Client: The target is tRNA(adenine(34)) deaminase: MNQWMERAVELALQNIAQGGQPFGAVLVKGEEIIGEGVNELHLRPDSTGHAELLALRRAQEKLGSIDLRGTVMYASGAPCPMCFGAMAMAGVDKAYYANSLADAMAVGLSRSSEVYADLQKINEERVFRMIHMPVEDIAKSPMHVWHSKT

The starting minibinder has 93 residues: GDDDDDPEENEAVARYLRELLAKGRLVEVLRIAMALRAAAQGADVDLNAYLFGDSDADDDDSSPRARRRRQRRARRLLRVVRRVIAEWLEARQ

This is the structural model for those sequences.
Amino acid sequence: MNQWMERAVELALQNIAQGGQPFGAVLVKGEEIIGEGVNELHLRPDSTGHAELLALRRAQEKLGSIDLRGTVMYASGAPCPMCFGAMAMAGVDKAYYANSLADAMAVGLSRSSEVYADLQKINEERVFRMIHMPVEDIAKSPMHVWHSKT
Amino acid sequence: GDDDDDPEENEAVARYLRELLAKGRLVEVLRIAMALRAAAQGADVDLNAYLFGDSDADDDDSSPRARRRRQRRARRLLRVVRRVIAEWLEARQ
Repeated sequence: MNQWMERAVELALQNIAQGGQPFGAVLVKGEEIIGEGVNELHLRPDSTGHAELLALRRAQEKLGSIDLRGTVMYASGAPCPMCFGAMAMAGVDKAYYANSLADAMAVGLSRSSEVYADLQKINEERVFRMIHMPVEDIAKSPMHVWHSKT
Repeated sequence: GDDDDDPEENEAVARYLRELLAKGRLVEVLRIAMALRAAAQGADVDLNAYLFGDSDADDDDSSPRARRRRQRRARRLLRVVRRVIAEWLEARQ
């Protein structure tokens, strides 16, 4: 286990000691940690307070940029679909994790696996469905307005 | 009350955790903490496998009374884990 994963696991252990869930993460660029996070669901009503997402946001704040190309995430547990999407959209090169989705499921933490499985279905068959409701007047569509002004 | 009823086990677990931390086996400590937290919340987790390697495999008592005893044991041991982790973190500062 390299020093970056050791730090991510140390953060998870710290979070457990403070009453939180067992999740920590660090985002690395070159030889520097540019963002750290722990699961903060015990601190405030914020369902997005996952270790990876917070580490990512803190790194973007530090760099003054949304572009995270050239970075690598180290997470104590396998990223959930929300954190996966955030990393992919920001351009994070890859993520390593210590505990698998199976390890999490073995201790009753199954939400990530459930959402990943649901995402593999076509939209009409998902438990969480996204329903298209088109704008009737295309001249008032925000995408159309934005494009016409550029 | 009943949460403090095995001081010998508490010390054995604390000593084991300190050995793991001293050897840098942090992921194993994390897995132990995860298992204890889950068991304290009612999950059916084989705690002896996490704490002592190979547990007594044949004595599977699934009664409600046995489950409550395992939960109480898990809550007690989780407090031990948290204390040992906190001590270890402080020593590193």

How does it sit?

Consultant: Binder helix 2 lays L26, V27, V29, L30, A33 and M34 across a hydrophobic surface that includes target V9, L13, I16, P22 and V107. Binder R31 hydrogen-bonds to target N99 and forms a salt bridge with target D103. From helix 4, R82, I85, W88, L89 and R92 line the target helix between E10 and A17. All structures and binding changes here are computed predictions, not measurements.

Client: Take each trial against the parent, the best design so far. What does L89N do?

Consultant: Predicted binding is about unchanged. Asparagine rests against target Q14 as leucine does, so this polar neighbour seems not to need a hydrophobic partner.

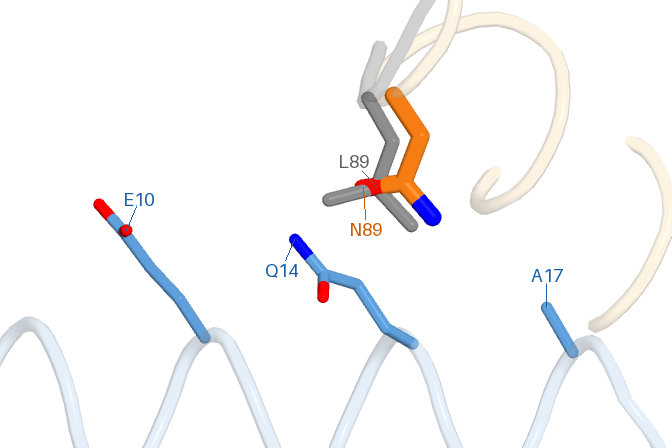
L89N near target E10, Q14 and A17, with the old side chain gray, the new one orange and target residues blue. The close-ups each come from a single predicted structure, whose polar contacts are dashed; the text follows the consensus of the predictions, so the two can differ.

Client: And L30E+I85V+L89F?

Consultant: The modelled interaction gets much weaker. Binder E30 gains hydrogen bonds to target S76 and N99 but loses leucine's packing on target L13 and P22. Binder V85 loses target A17, while F89 adds target E10 and L13. Burying a charge in a hydrophobic patch is a plausible cause, though the substitutions are not separated.

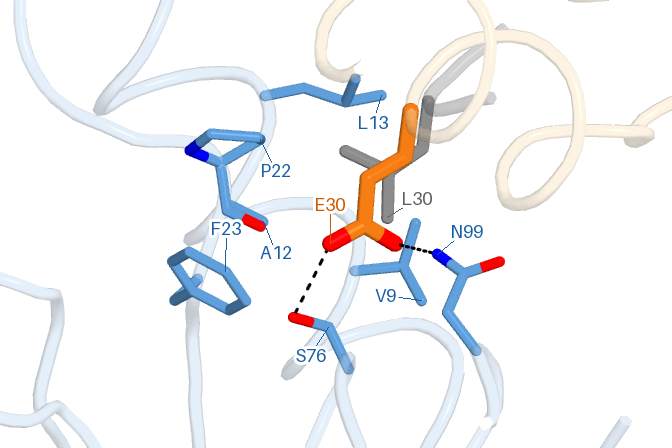
L30E among target A12, L13, P22, S76 and N99.

Client: What about V27I?

Consultant: Expected binding stays level. Isoleucine keeps target M1 and V9 and also reaches A98, without evident benefit.

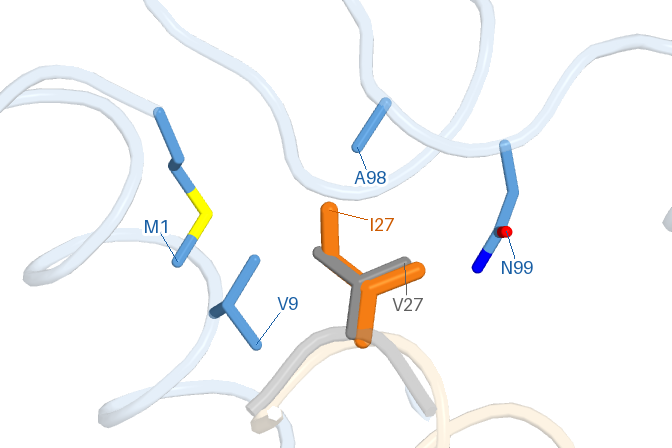
V27I beside target M1, V9 and A98.

Client: How does L30I+R31H+R92Q fare?

Consultant: It is predicted to bind much like the parent. Binder I30 keeps target L13, exchanging A12 and P22 for V9. The salt bridges to target D103 and E10 both go, while binder H31 still hydrogen-bonds to target N99. Those charge pairs appear dispensable in this combination.

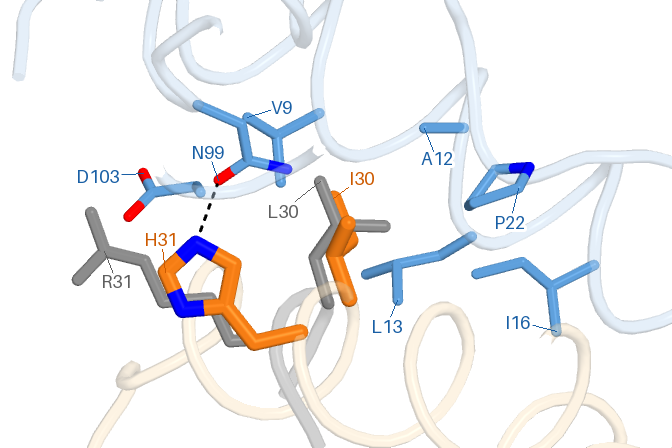
L30I+R31H with target V9, L13, N99 and D103.

Client: And L30I+A38F+Y50F?

Consultant: The modelled strength hardly moves. Binder I30 keeps leucine's partners and adds target V9, F38 extends from target V107 to L109, and F50, in helix 3, settles closer to target V107. Binder V27 and I85 lose target V9 and A17 respectively, perhaps offsetting the gains.

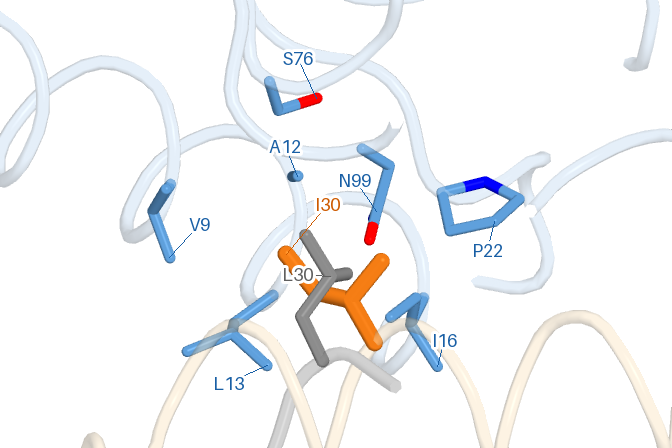
L30I among target V9, A12, L13 and P22.

Client: What comes of L26G+A33I+I85M?

Consultant: No real change in binding is predicted. Glycine gives up most of binder L26's packing on target M1, V9 and L13. Binder I33 stays on target I16, and M85 keeps target A17 but leaves L13. Binder L21 now meets target L13, which may compensate.

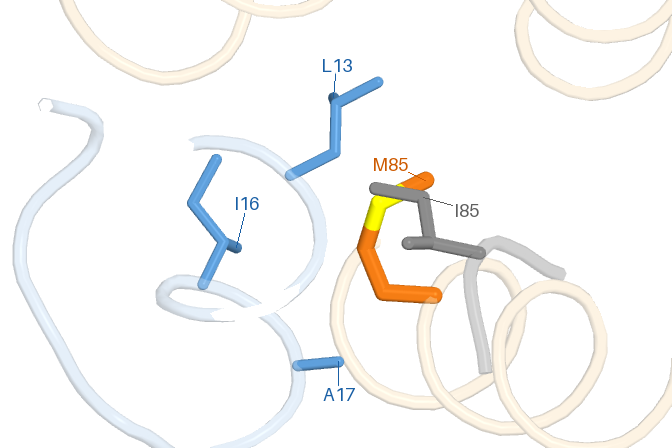
I85M beside target L13, I16 and A17.

Client: And R31L+A33T+A38L+R92I?

Consultant: This is expected to be a far weaker binder. Binder L31 touches target D103 but cannot form the salt bridge or the hydrogen bond to target N99, and I92 loses target E10. Binder T33 adds target P22, and L38 adds target G108 and L109. Since losing both salt bridges is tolerated earlier, the missing hydrogen bond is one suspect.

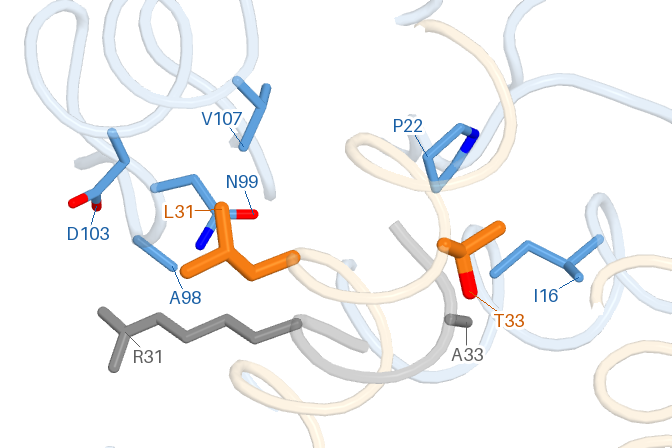
R31L+A33T with target I16, P22, N99 and D103.

Client: What does L26R+R31N+R82T do?

Consultant: It is predicted to impair binding. Binder R26 retains only target L13, N31 keeps target N99 but loses D103, and T82 loses both packing and a backbone hydrogen bond at target I16. The losses may add up, but none can be singled out.

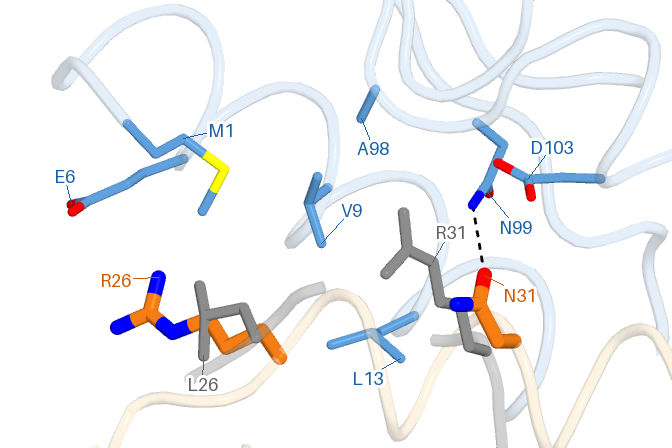
L26R+R31N with target M1, V9, L13, N99 and D103.

Client: How about L26V+R82K+L89N?

Consultant: The modelled interaction becomes far weaker. Binder V26 holds only target V9, and K82 lacks arginine's hydrogen bond to the target I16 backbone, although N89 gains one to target Q14. The unchanged binder R31 also loses its bond to target N99. L89N alone is neutral, which points toward the other substitutions or the combination.

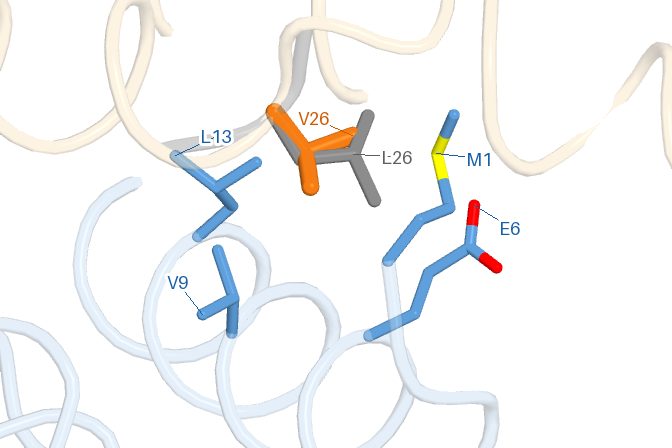
L26V near target M1, V9 and L13.

Client: And A43V?

Consultant: This substitution is predicted to improve binding, and the design becomes the parent. Alanine, in a binder loop, has no lasting contact, whereas valine reaches target G108. Glycine leaves its backbone accessible, probably suiting a small branched side chain. Binder L26 also picks up target E6.

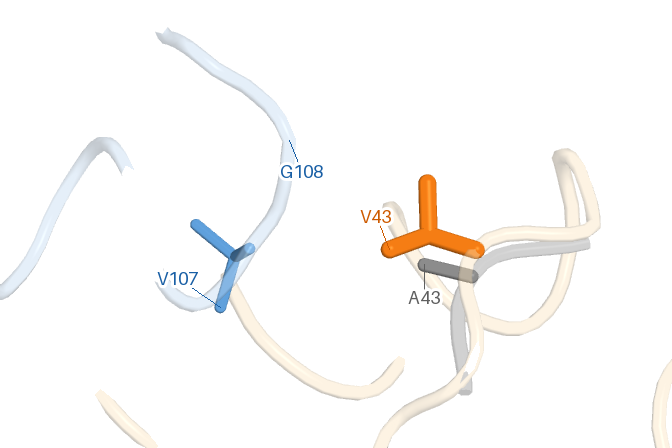
A43V beside target V107 and G108.

Client: What follows from D4E+A38G+S62T+A74G?

Consultant: The modelled interaction gets stronger, and all four are carried forward. The contacts do not explain why. Binder G38 only grazes target V107, where alanine packs, and binder L26 and L89 lose target E6 and E10 respectively. Binder loop positions 4 and 62 and helix 4 position 74 have no persistent target contact before or after.

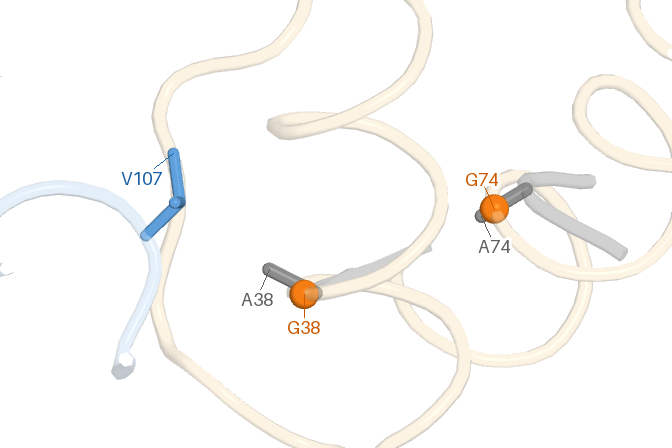
A38G+A74G, shown with target V107.

Client: And Q41R?

Consultant: Predicted binding holds steady. Neither side chain at this helix 2 position engages the target consistently.

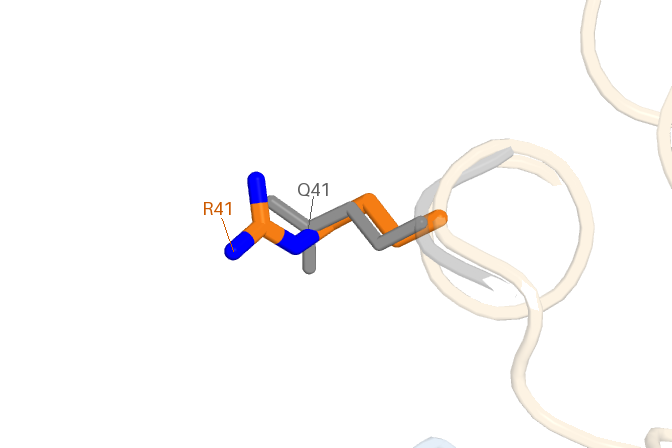
Q41R, with no target residue close enough to draw.

Client: What about L30V?

Consultant: It is expected to bind about as well as the parent. Valine keeps target L13 but falls short of V9, A12 and P22. Nearby contacts rearrange, with binder L26 gaining target V9 and M34 gaining target A104. A smaller hydrophobic residue seems acceptable here.

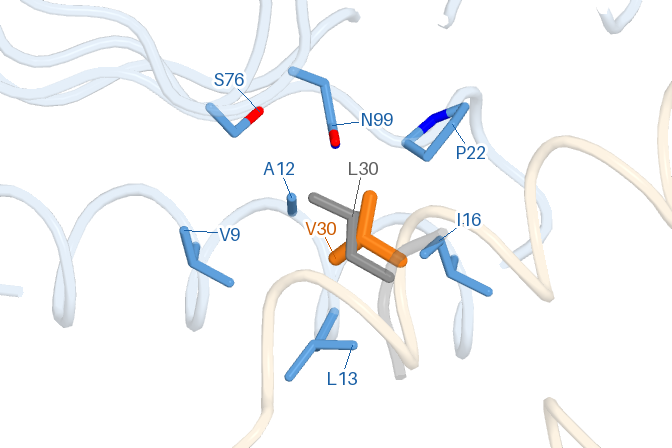
L30V among target V9, A12, L13 and P22.

Client: How does L21N+R31Q+M34F+R37Q turn out?

Consultant: A weaker binder is predicted. Binder F34 adds target F23, N99 and L109, and Q37 stays on target Q21. However, binder Q31 trades the salt bridge and the bond to target N99 for packing and a backbone hydrogen bond at target D103. Binder N21 loses a faint contact with target L13, V29 also leaves that residue, and V27 leaves target M1 and V9. Wider aromatic packing apparently does not make up for these losses, and might contribute to them.

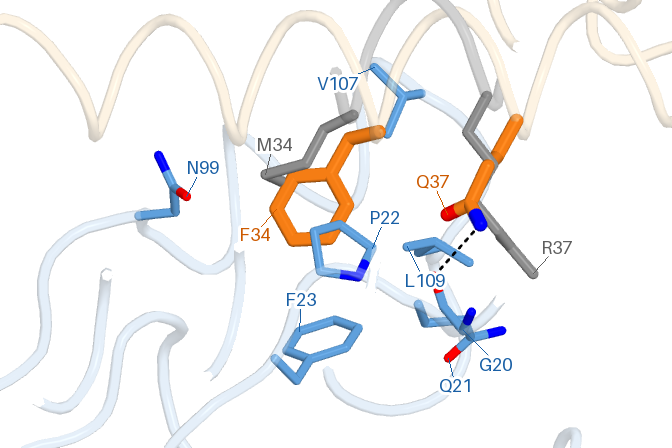
M34F+R37Q with target Q21, P22, F23, N99, V107 and L109.

Client: And V27L+L78I+R82L?

Consultant: The computed interaction is about as strong as before. Binder L27 shifts from target M1 and V9 to A98, and I78 loses a glancing contact with target I16. Binder L82 still touches target I16 but loses the hydrogen bond and target A17. That bond looks replaceable, perhaps helped by a new one from binder R37 to the target G20 backbone.

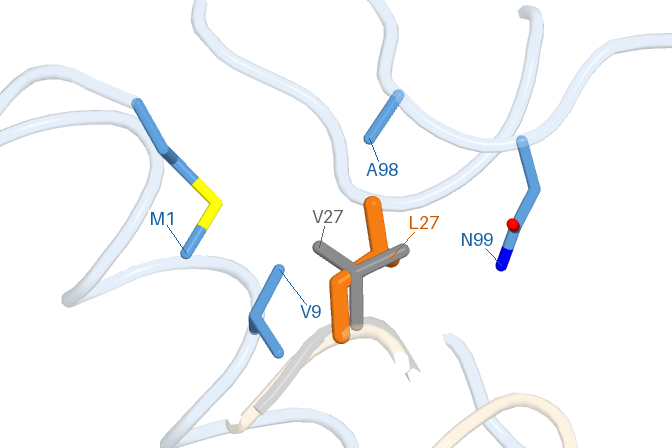
V27L near target M1, V9 and A98.

Client: What does A12R do on the binder?

Consultant: It leaves predicted binding essentially unchanged. This helix 1 position makes no stable target contact with either side chain.

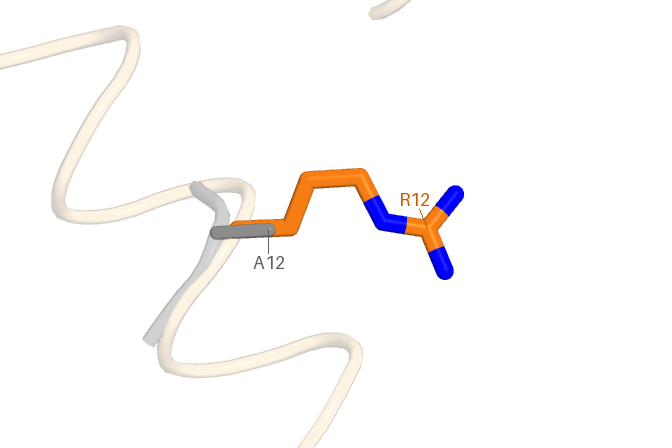
Binder A12R, with no target residue within drawing range.

Client: And K23E+R37M+D59M?

Consultant: Together they are predicted to improve binding, and all are kept. Binder R37 lies against target Q21, whereas M37 packs against target I16 and P22, a nonpolar surface that should suit flexible methionine. Binder positions 23, in helix 1, and 59, in a loop, remain without regular contacts. R37M offers the visible explanation, but this trial does not isolate it.

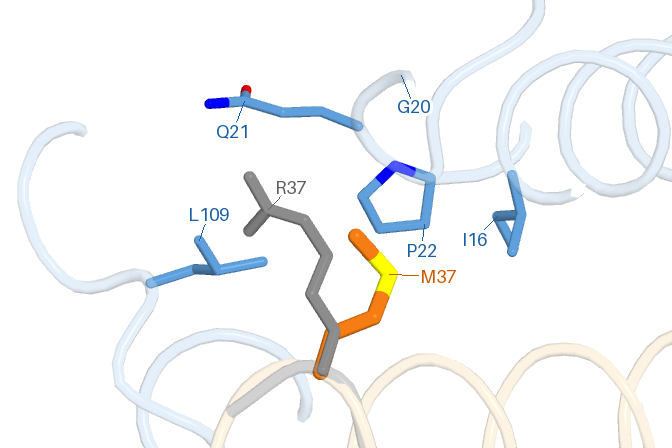
R37M beside target I16, Q21 and P22.

Client: Which design is best overall?

Consultant: The one carrying D4E+K23E+R37M+A38G+A43V+D59M+S62T+A74G, which has a confidently modelled interface and is expected to be a far stronger binder than the start: GDDEDDPEENEAVARYLRELLAEGRLVEVLRIAMALMGAAQGVDVDLNAYLFGDSDADMDDTSPRARRRRQRRGRRLLRVVRRVIAEWLEARQ

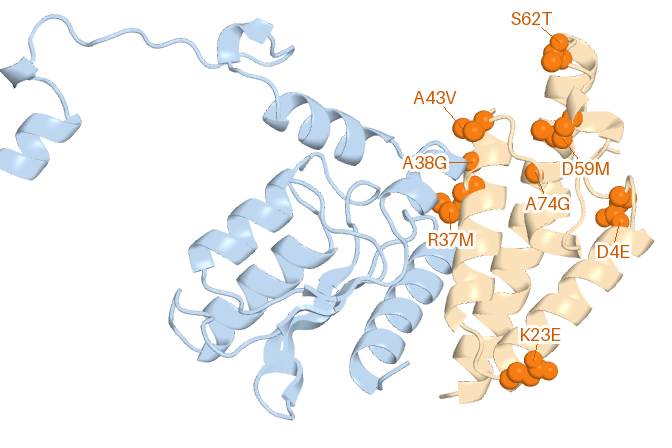
The final complex, with the target pale blue, the binder pale orange and side chains that differ from the start as orange spheres.

Client: So what does this target want from a binder?

Consultant: The predictions favor a hydrophobic helix 2 face, at binder positions 26, 27, 29, 30, 33 and 34, covering target V9, L13, I16, P22 and V107. Binder I85 and W88 flank target L13 from helix 4. Position 30 accepts leucine, isoleucine or valine. The clearest single gain is valine at binder position 43, against target G108, while methionine at 37 and glycine at 38 belong to favorable combinations.

At binder position 31, they favor a side chain that hydrogen-bonds to target N99, such as arginine or histidine. Every design losing that bond is predicted to be weaker, though each carries several substitutions. The polar contacts of binder R82 and R92 look more negotiable, and position 89 tolerates asparagine.

The predictions argue against a negative charge at binder position 30 and against stripping contacts from several interface positions at once. Extra bulk at 34 or 38 widens the contact surface, yet no design with it is predicted to bind more strongly.